# Reading the interface of a minibinder against a Paenibacillus nitroreductase

The starting design is a 63-residue, three-helix minibinder modelled against a nitroreductase family protein from Paenibacillus dokdonensis.

Target sequence: MESKQLIKERRTIRRFSDRSVQSQRLLELLSEAERLYSDEEPVRTRYIFALSPDEKLRLADYLMEKAVENSIVKVALSPILKSYHKHFRQVPAIIIVVAQQSGDRIQDEMIFGTTCRIIQSFQLLAWEEGMGMLWMTDPLLMKEAFFKNIGIKEGEKFMGMLNIGYPEKVPKGRSRTLAEKRWDVLEGLN

Starting binder sequence: MNLEELVQFYHDSGGLSYEEVGKLLREQIAKDHPGFTDEQKDESVKAMLIRIALFKDRIPPKN

Folding the sequences together gives this model.
């Protein structure tokens, strides 16, 4: 009952208040989410934190480095680059999630699924304490070359970037298609 | 143009792909910086598209 209410109430949060997020509490909730799945497989997830203003600025610089090498282009894009750094500082907490790949296709699919469950459980645990998240997985951000400079190692898969904080406001829920319309029953085996 | 204006340009495009938006941004770069080489235009567009991807979900459409 409480879990159904929590799941129904959780929303993706795109806009955050200026209330500070306690980094130690985030780390505790993340560890708790990981423990929920420790029996299935050794945990293959790794995290890159940008919690302090300096950490967020370094992340912003790394992401800029891949995009703009030419000094003349940097000058031309200066208004975008200034506002870009401002927006990074305004996100209360950023966590990049990566998963170690085994090289075996089936095992890597299982690692992907477990990592997604860890992220979802983390979102629900944080929501219960009033924190919301945006889980970013845009195709441009998923390109391997883009992320090599932010410390993603060879053999790792980018699983997304979490923007975390207290909501400025909570969006309304949406209706969904009933599951029975996609439902097949296995025919009897005799 | 700052980041917010860039993201609004993307929202105003009405669901164009990144490739299509990139072509429009390249045309604008050519007008604003007629001395840019093809490499400088391409680098500018890539930088703008990545920043759209990072912020399109956080910076909502204005209207």
């Amino acid at each position: 009952m409480e879990s159904k209410q929590l799941i129904k109430e959780r929303r993706t949060i795109r806009r955050f208040s200026d209330r500070s997020v306690q980094s130690q509490r985030l780390l505790e909730l993340l560890s708790e989410a990981e423990r929920l799945y420790s029996d299935e497989e050794p945990v293959r997830t790794r995290y890159i934190f940008a919690l302090s203003p300096d950490e967020k600025l370094r992340l912003a610089d790394y992401l800029m480095e891949k995009a703009v090498e030419n000094s003349i282009v940097k000058v031309a894009l200066s208004p975008i680059l200034k506002s870009y750094h401002k927006h990074f500082r305004q996100v209360p907490a950023i966590i990049i999630v990566v998963a170690q790949q085994s090289g075996d296709r089936i095992q890597d699919e299982m690692i992907f699924g477990t990592t997604c469950r860890i992220i979802q459980s983390f979102q629900l645990l944080a929501w219960e304490e009033g924190m919301g998240m945006l889980w970013m997985t845009d195709p441009l951000l998923m390109k391997e070359a883009f992320f090599k400079n932010i410390g993603i190692k060879e053999g790792e898969k980018f699983m997304g970037m979490l923007n975390i904080g207290y909501p400025e406001k909570v969006p309304k829920g949406r209706s969904r298609t009933l599951a029975e319309k996609r439902w097949d029953v296995l025919e009897g085996l005799n | 143009m700052n980041l917010e204006e860039l993201v609004q340009f993307y929202h105003d495009s009405g669901g164009l792909s990144y490739e299509e938006v990139g072509k429009l941004l390249r045309e604008q770069i050519a007008k604003d910086h007629p001395g840019f080489t093809d490499e400088q235009k391409d680098e500018s567009v890539k930088a703008m598209l990545i920043r759209i991807a990072l912020f399109k979900d956080r910076i909502p459409p204005k209207n």

The binder's third helix lies across a largely hydrophobic target surface that includes Met64, Ala67, Leu77, Ile80, Tyr84 and Leu141. Its first helix meets target Ser83 and His87, while its Tyr18 and Lys56 make polar contacts with target Asp138.

All structures and effects here come from comparing computed models, not from measurement. Each variant is built on, and judged against, the best design so far, called the template.

## 1. Phe36→Trp + Met48→Arg

Binder Phe36, in a loop, rests on target Ile72, Val73 and Ala76, and Met48 in the third helix touches target Leu77 and Ile80. Here the pair sharply lowers predicted binding.

The variant has no reliable placement on the target. The larger ring may not fit, or the arginine may force a charge against hydrocarbon, but the two effects cannot be separated.

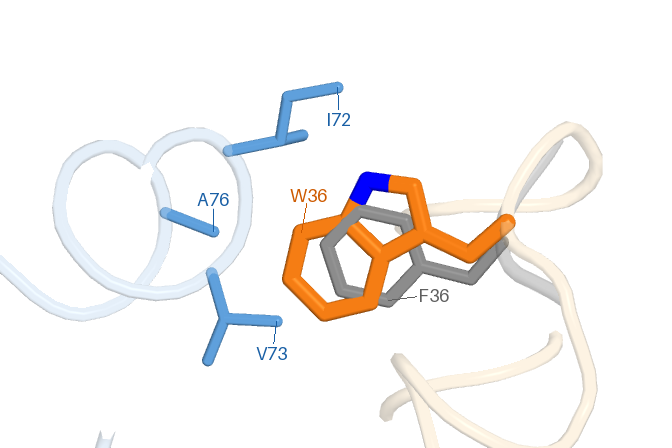
Phe36→Trp overlaid on the template's pose near target Ile72, Val73 and Ala76, with the old side chain gray, the new one orange and target residues blue. Dashes in these pictures mark polar contacts in a single prediction; the text goes by what most predictions agree on, which may be fewer bonds.

## 2. Leu3→Pro

Leu3, in the binder's first helix, touches target Ser83, Tyr84 and His87, and its backbone hydrogen-bonds to Ser83. The predicted effect on affinity is detrimental.

Proline reaches the same three residues but, lacking an amide hydrogen, loses the bond. Binder Glu4, Leu6 and His33 also lose packing, so the cost may come from a broader shift in how this end sits.

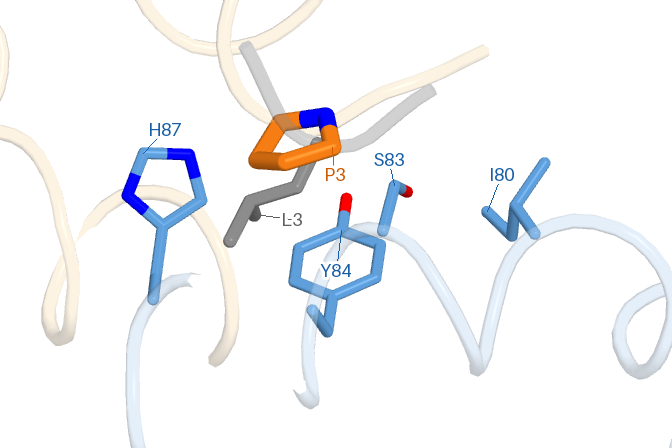
Leu3→Pro beside target Ile80, Ser83, Tyr84 and His87.

## 3. Leu54→Pro + Phe55→Tyr

In the binder's third helix, Leu54 contacts target Leu63 and Leu141, and Phe55 lies against target Tyr84, His87 and Phe88. The model flags a large loss of affinity.

No dependable pose emerges. A proline disrupting the main contact helix is a plausible cause, though the tyrosine's added hydroxyl could contribute.

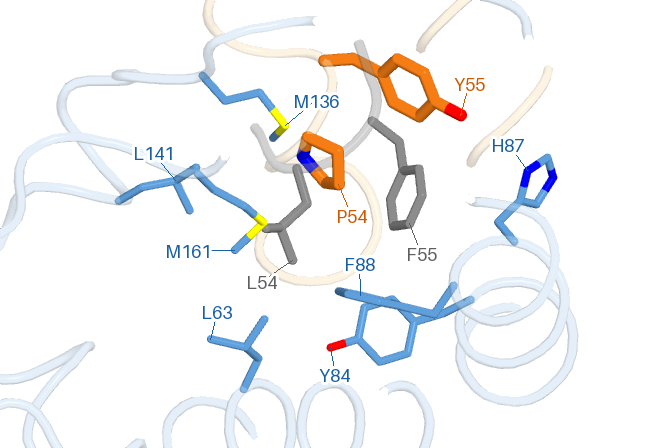
Leu54→Pro + Phe55→Tyr overlaid on the template's pose among target Leu63, Tyr84, His87, Phe88 and Leu141.

## 4. Asn2→Leu

Binder Asn2 sits just before the first helix, against target Pro79. The predicted outcome is a loss of affinity.

Leucine only grazes target Pro79 and Ile80. Farther away, binder Ile50 gains target Ala67, but binder Glu43 comes near the like-charged target Glu69. Asparagine often caps the start of a helix, and losing that role could also matter.

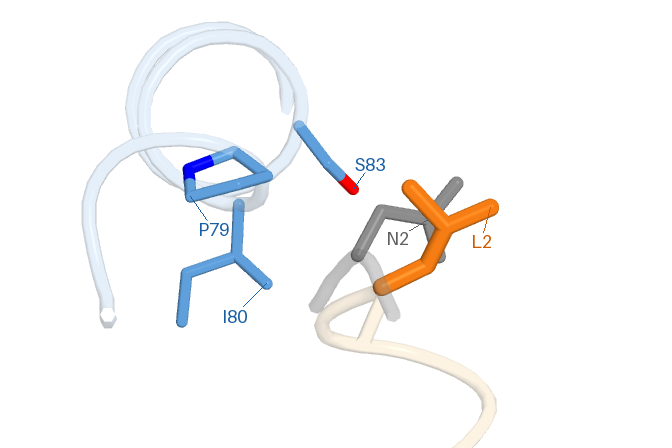
Asn2→Leu near target Pro79, Ile80 and Ser83.

## 5. Phe55→Val

This mutation replaces the binder ring that contacts target Tyr84, His87 and Phe88. From what the model says, it likely diminishes binding.

Valine keeps only Tyr84. Binder Arg58 gains a hydrogen bond to target Gln90, while binder Glu43 slips off target Val73. In this template, the lost aromatic packing apparently goes uncompensated.

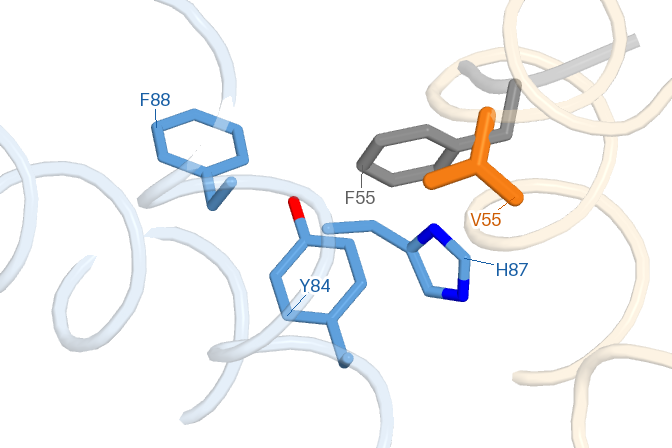
Phe55→Val facing target Tyr84, His87 and Phe88.

## 6. Glu4→Asn + His33→Gln

Binder Glu4 touches and hydrogen-bonds to target His87, and His33, in a loop, leans on target Ala76. Set against the template, the variant's predicted affinity comes out behind.

Both replacements make only faint contact. Binder Leu3 and Leu6 lose contacts too, although Met1 and Arg51 gain some around target Ile80. The shorter asparagine may reach His87 poorly, but neither mutation can be blamed alone.

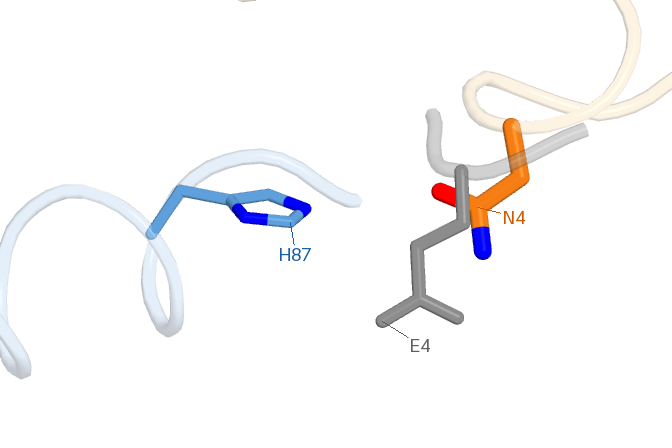
Glu4→Asn next to target His87.

## 7. Arg58→Glu

At the end of the binder's third helix, Arg58 hydrogen-bonds to the backbone of target His87 and touches target Val91 and Leu134. Here the charge reversal keeps predicted binding about steady.

Glutamate drops the packing but makes its own hydrogen bond to His87, and binder Asp57 settles against target Arg14. A positive charge seems unnecessary at this position. The template stays.

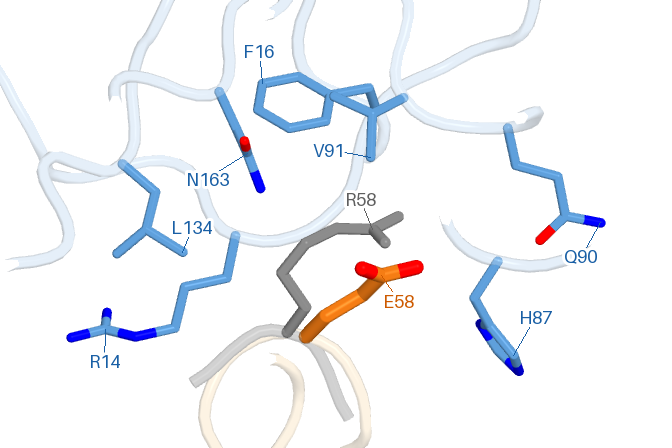
Arg58→Glu among target Arg14, His87, Gln90, Val91 and Leu134.

## 8. Ser44→Gly

Ser44, in the binder's third helix, only brushes target Val73 and Leu77. The expected effect on affinity is unfavorable.

Glycine brushes the same pair, and binder Glu43 loses its packing against Val73. So small a change in contacts explains little, but glycine's flexibility may loosen the helix.

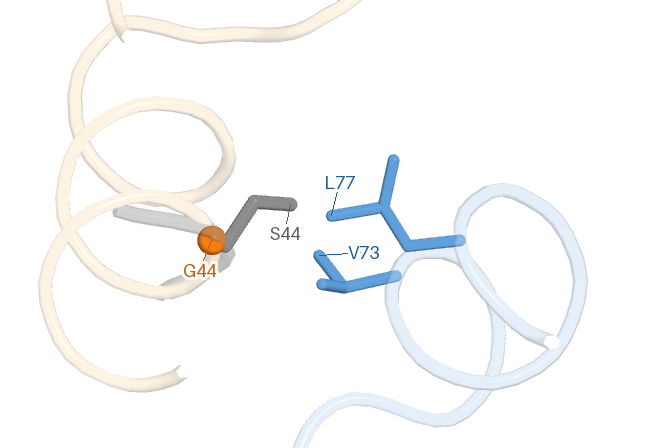
Ser44→Gly opposite target Val73 and Leu77.

## 9. Ala47→Val

Ala47, one turn further along that helix, touches target Ala67. The model flags an affinity gain, and this variant becomes the template.

Valine keeps Ala67 and adds target Val68 and Leu77, while binder Glu43 gives up its packing against Val68. In this setting, the extra methyl groups probably fill spare hydrophobic room.

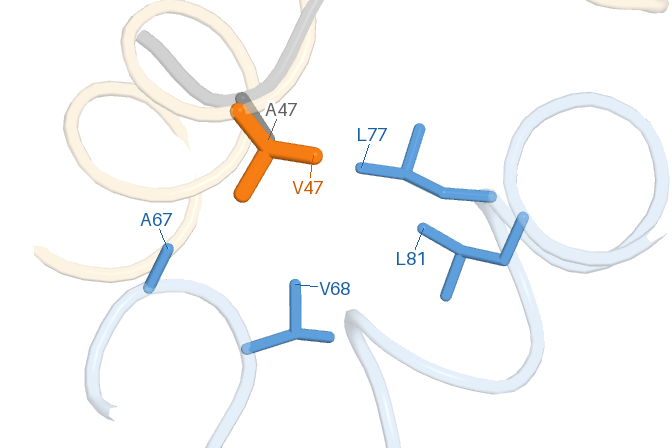
Ala47→Val beside target Ala67, Val68, Leu77 and Leu81.

## 10. Arg51→Met

In the current template, binder Arg51 lies against target Met64 and Tyr84 and hydrogen-bonds to the backbone of target Leu63. The predicted outcome is a gain of affinity, so Met51 is carried forward.

Methionine gives up that bond, keeps both packing partners and adds target Ile80. Binder Leu3 trades its hydrogen bond to target Ser83 for contact with Ile80, and binder Glu43 packs against target Val68 and Glu69. Methionine likely suits this greasy site because it offers a long, flexible chain with no charge to strip of water.

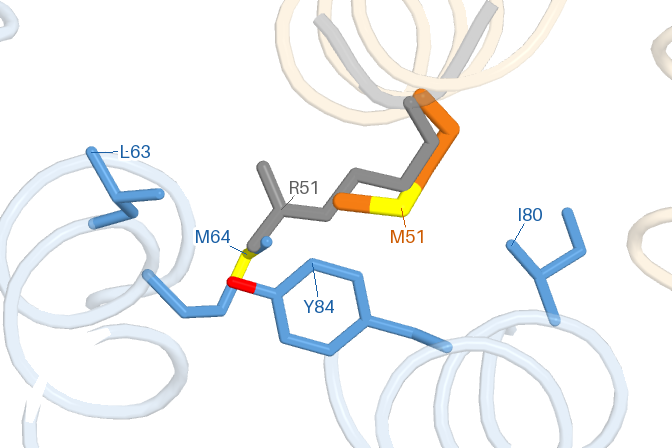
Arg51→Met among target Leu63, Met64, Ile80 and Tyr84.

## 11. Glu27→Ala + Val47→Ala

Glu27, in the binder's second helix, has no lasting target contact, while Val47 touches target Ala67, Val68 and Leu77. According to the model, the pair likely enhances binding, and it becomes the template.

Ala27 also stays clear of the target, and the restored Ala47 only skims its neighbors. Binder Leu3 regains its bond to target Ser83, Glu43 reaches target Ala67, and Met1 replaces Leu3 and Leu6 against target Ile80. These contacts do not clearly explain the gain. Ala27 might steady its helix, or Met51 might make valine's bulk unnecessary, but neither mutation is tested alone on this template.

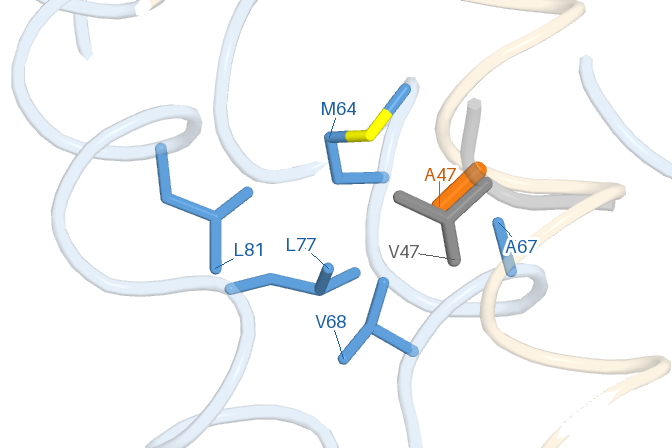
Val47→Ala near target Met64, Ala67, Val68, Leu77 and Leu81.

## 12. Phe55→Val

Binder Phe55 still lies against target Tyr84, His87 and Phe88, but the template now carries Ala27 and Met51. The variant's predicted affinity comes out about even, and phenylalanine is retained.

Valine makes only glancing contact with target Phe88 and Met136, and binder Leu3, Glu43 and Leu54 each lose an interaction. The same mutation is costly in variant 5, so the ring's value seems to depend on its surroundings. Perhaps Met51 now secures this region well enough.

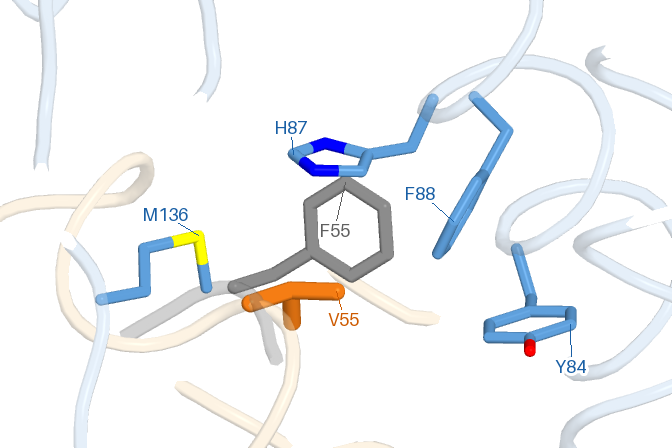
Phe55→Val near target Tyr84, His87, Phe88 and Met136.

## 13. Ile29→Val + His33→Phe

Ile29, in the binder's second helix, makes no persistent target contact, and His33 touches target Ala76. Here predicted binding holds about steady, and neither mutation is kept.

Val29 stays off the interface, Phe33 touches the same alanine, and binder Met48 loses target Ile80. One ring apparently substitutes for another without finding new partners.

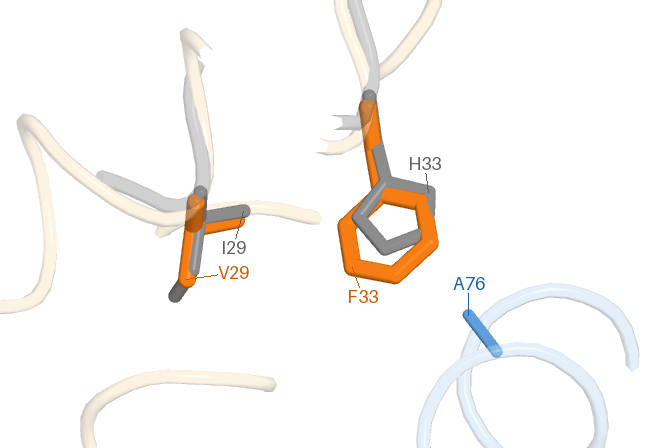
Ile29→Val + His33→Phe with target Ala76.

## 14. Leu3→Thr + Phe55→Glu

Binder Leu3 and Phe55 both contact target Tyr84 and His87. Leu3 also touches and bonds to target Ser83, and Phe55 touches target Phe88. The predicted effect on affinity is detrimental.

Threonine adds hydrogen bonds to Ser83 and the backbones of target Ile80 and Tyr84, but stops packing against Tyr84. Glutamate touches only Tyr84, while binder Arg58 moves onto target Phe88 and Met136. Lost hydrophobic cover and a charge beside aromatic rings may outweigh the new bonds, though each mutation's share is unknown.

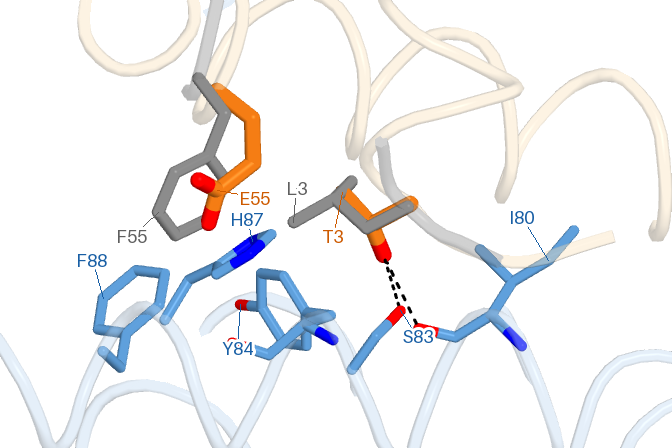
Leu3→Thr + Phe55→Glu around target Ile80, Ser83, Tyr84, His87 and Phe88.

## 15. His33→Phe

Binder His33, which touches target Ala76, now changes on its own. The model flags no real change in affinity, and histidine stays.

Phenylalanine makes the same contact, suggesting that a more hydrophobic ring has little to gain here. Together with variant 13, this implies that Ile29→Val is also roughly neutral.

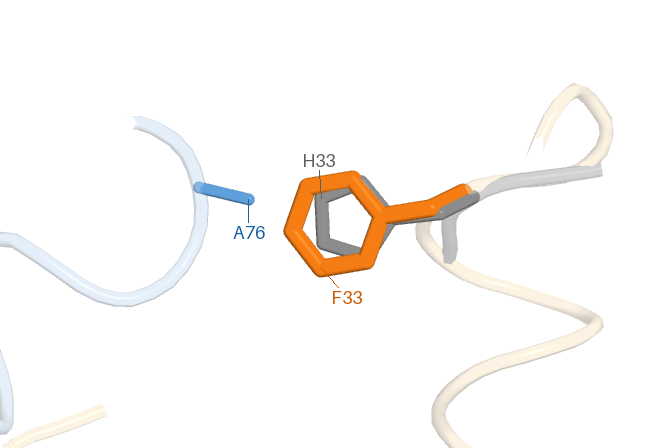
His33→Phe beside target Ala76.

## What this target wants from a binder

The best design is variant 11, with a confidently modelled interface and far better predicted binding than the start. Because position 47 returns to alanine, it differs only by Glu27→Ala + Arg51→Met.

Final binder sequence: MNLEELVQFYHDSGGLSYEEVGKLLRAQIAKDHPGFTDEQKDESVKAMLIMIALFKDRIPPKN

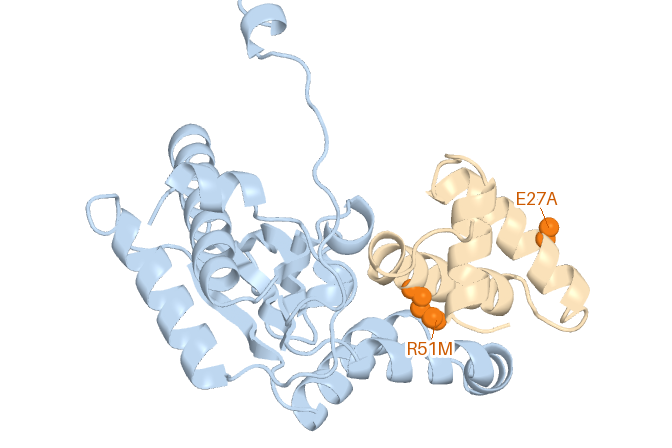
The final complex, with the target pale blue, the binder pale orange and the side chains that differ from the start as orange spheres.

The predictions favor an intact third helix with a nonpolar central face. The clearest lesson is binder position 51, where methionine outperforms arginine and ends up among target Met64, Ile80, Leu81 and Tyr84. Binder Met48, Ile50, Leu54 and Phe55 extend that face, and Phe36 covers target Ile72, Val73 and Ala76. Position 47 takes a small nonpolar residue whose best size may depend on its neighbors, and the ring at 55 matters less in the later template.

Around this core, the models favor keeping binder Asn2, Leu3 and Glu4 along the target helix bearing Ser83 and His87. The polar contacts of binder Tyr18 and Lys56 with target Asp138, and of Asp57 with target Arg14, appear in both starting and final designs but are untested. Binder position 33 accepts either ring tried, and position 58 either charge.

The predictions argue against proline at binder position 3 and glycine at 44. On the weaker evidence of paired mutations, they also discourage proline at 54, extra bulk at 36, and charges at 48 or 55, where the binder faces hydrophobic target side chains.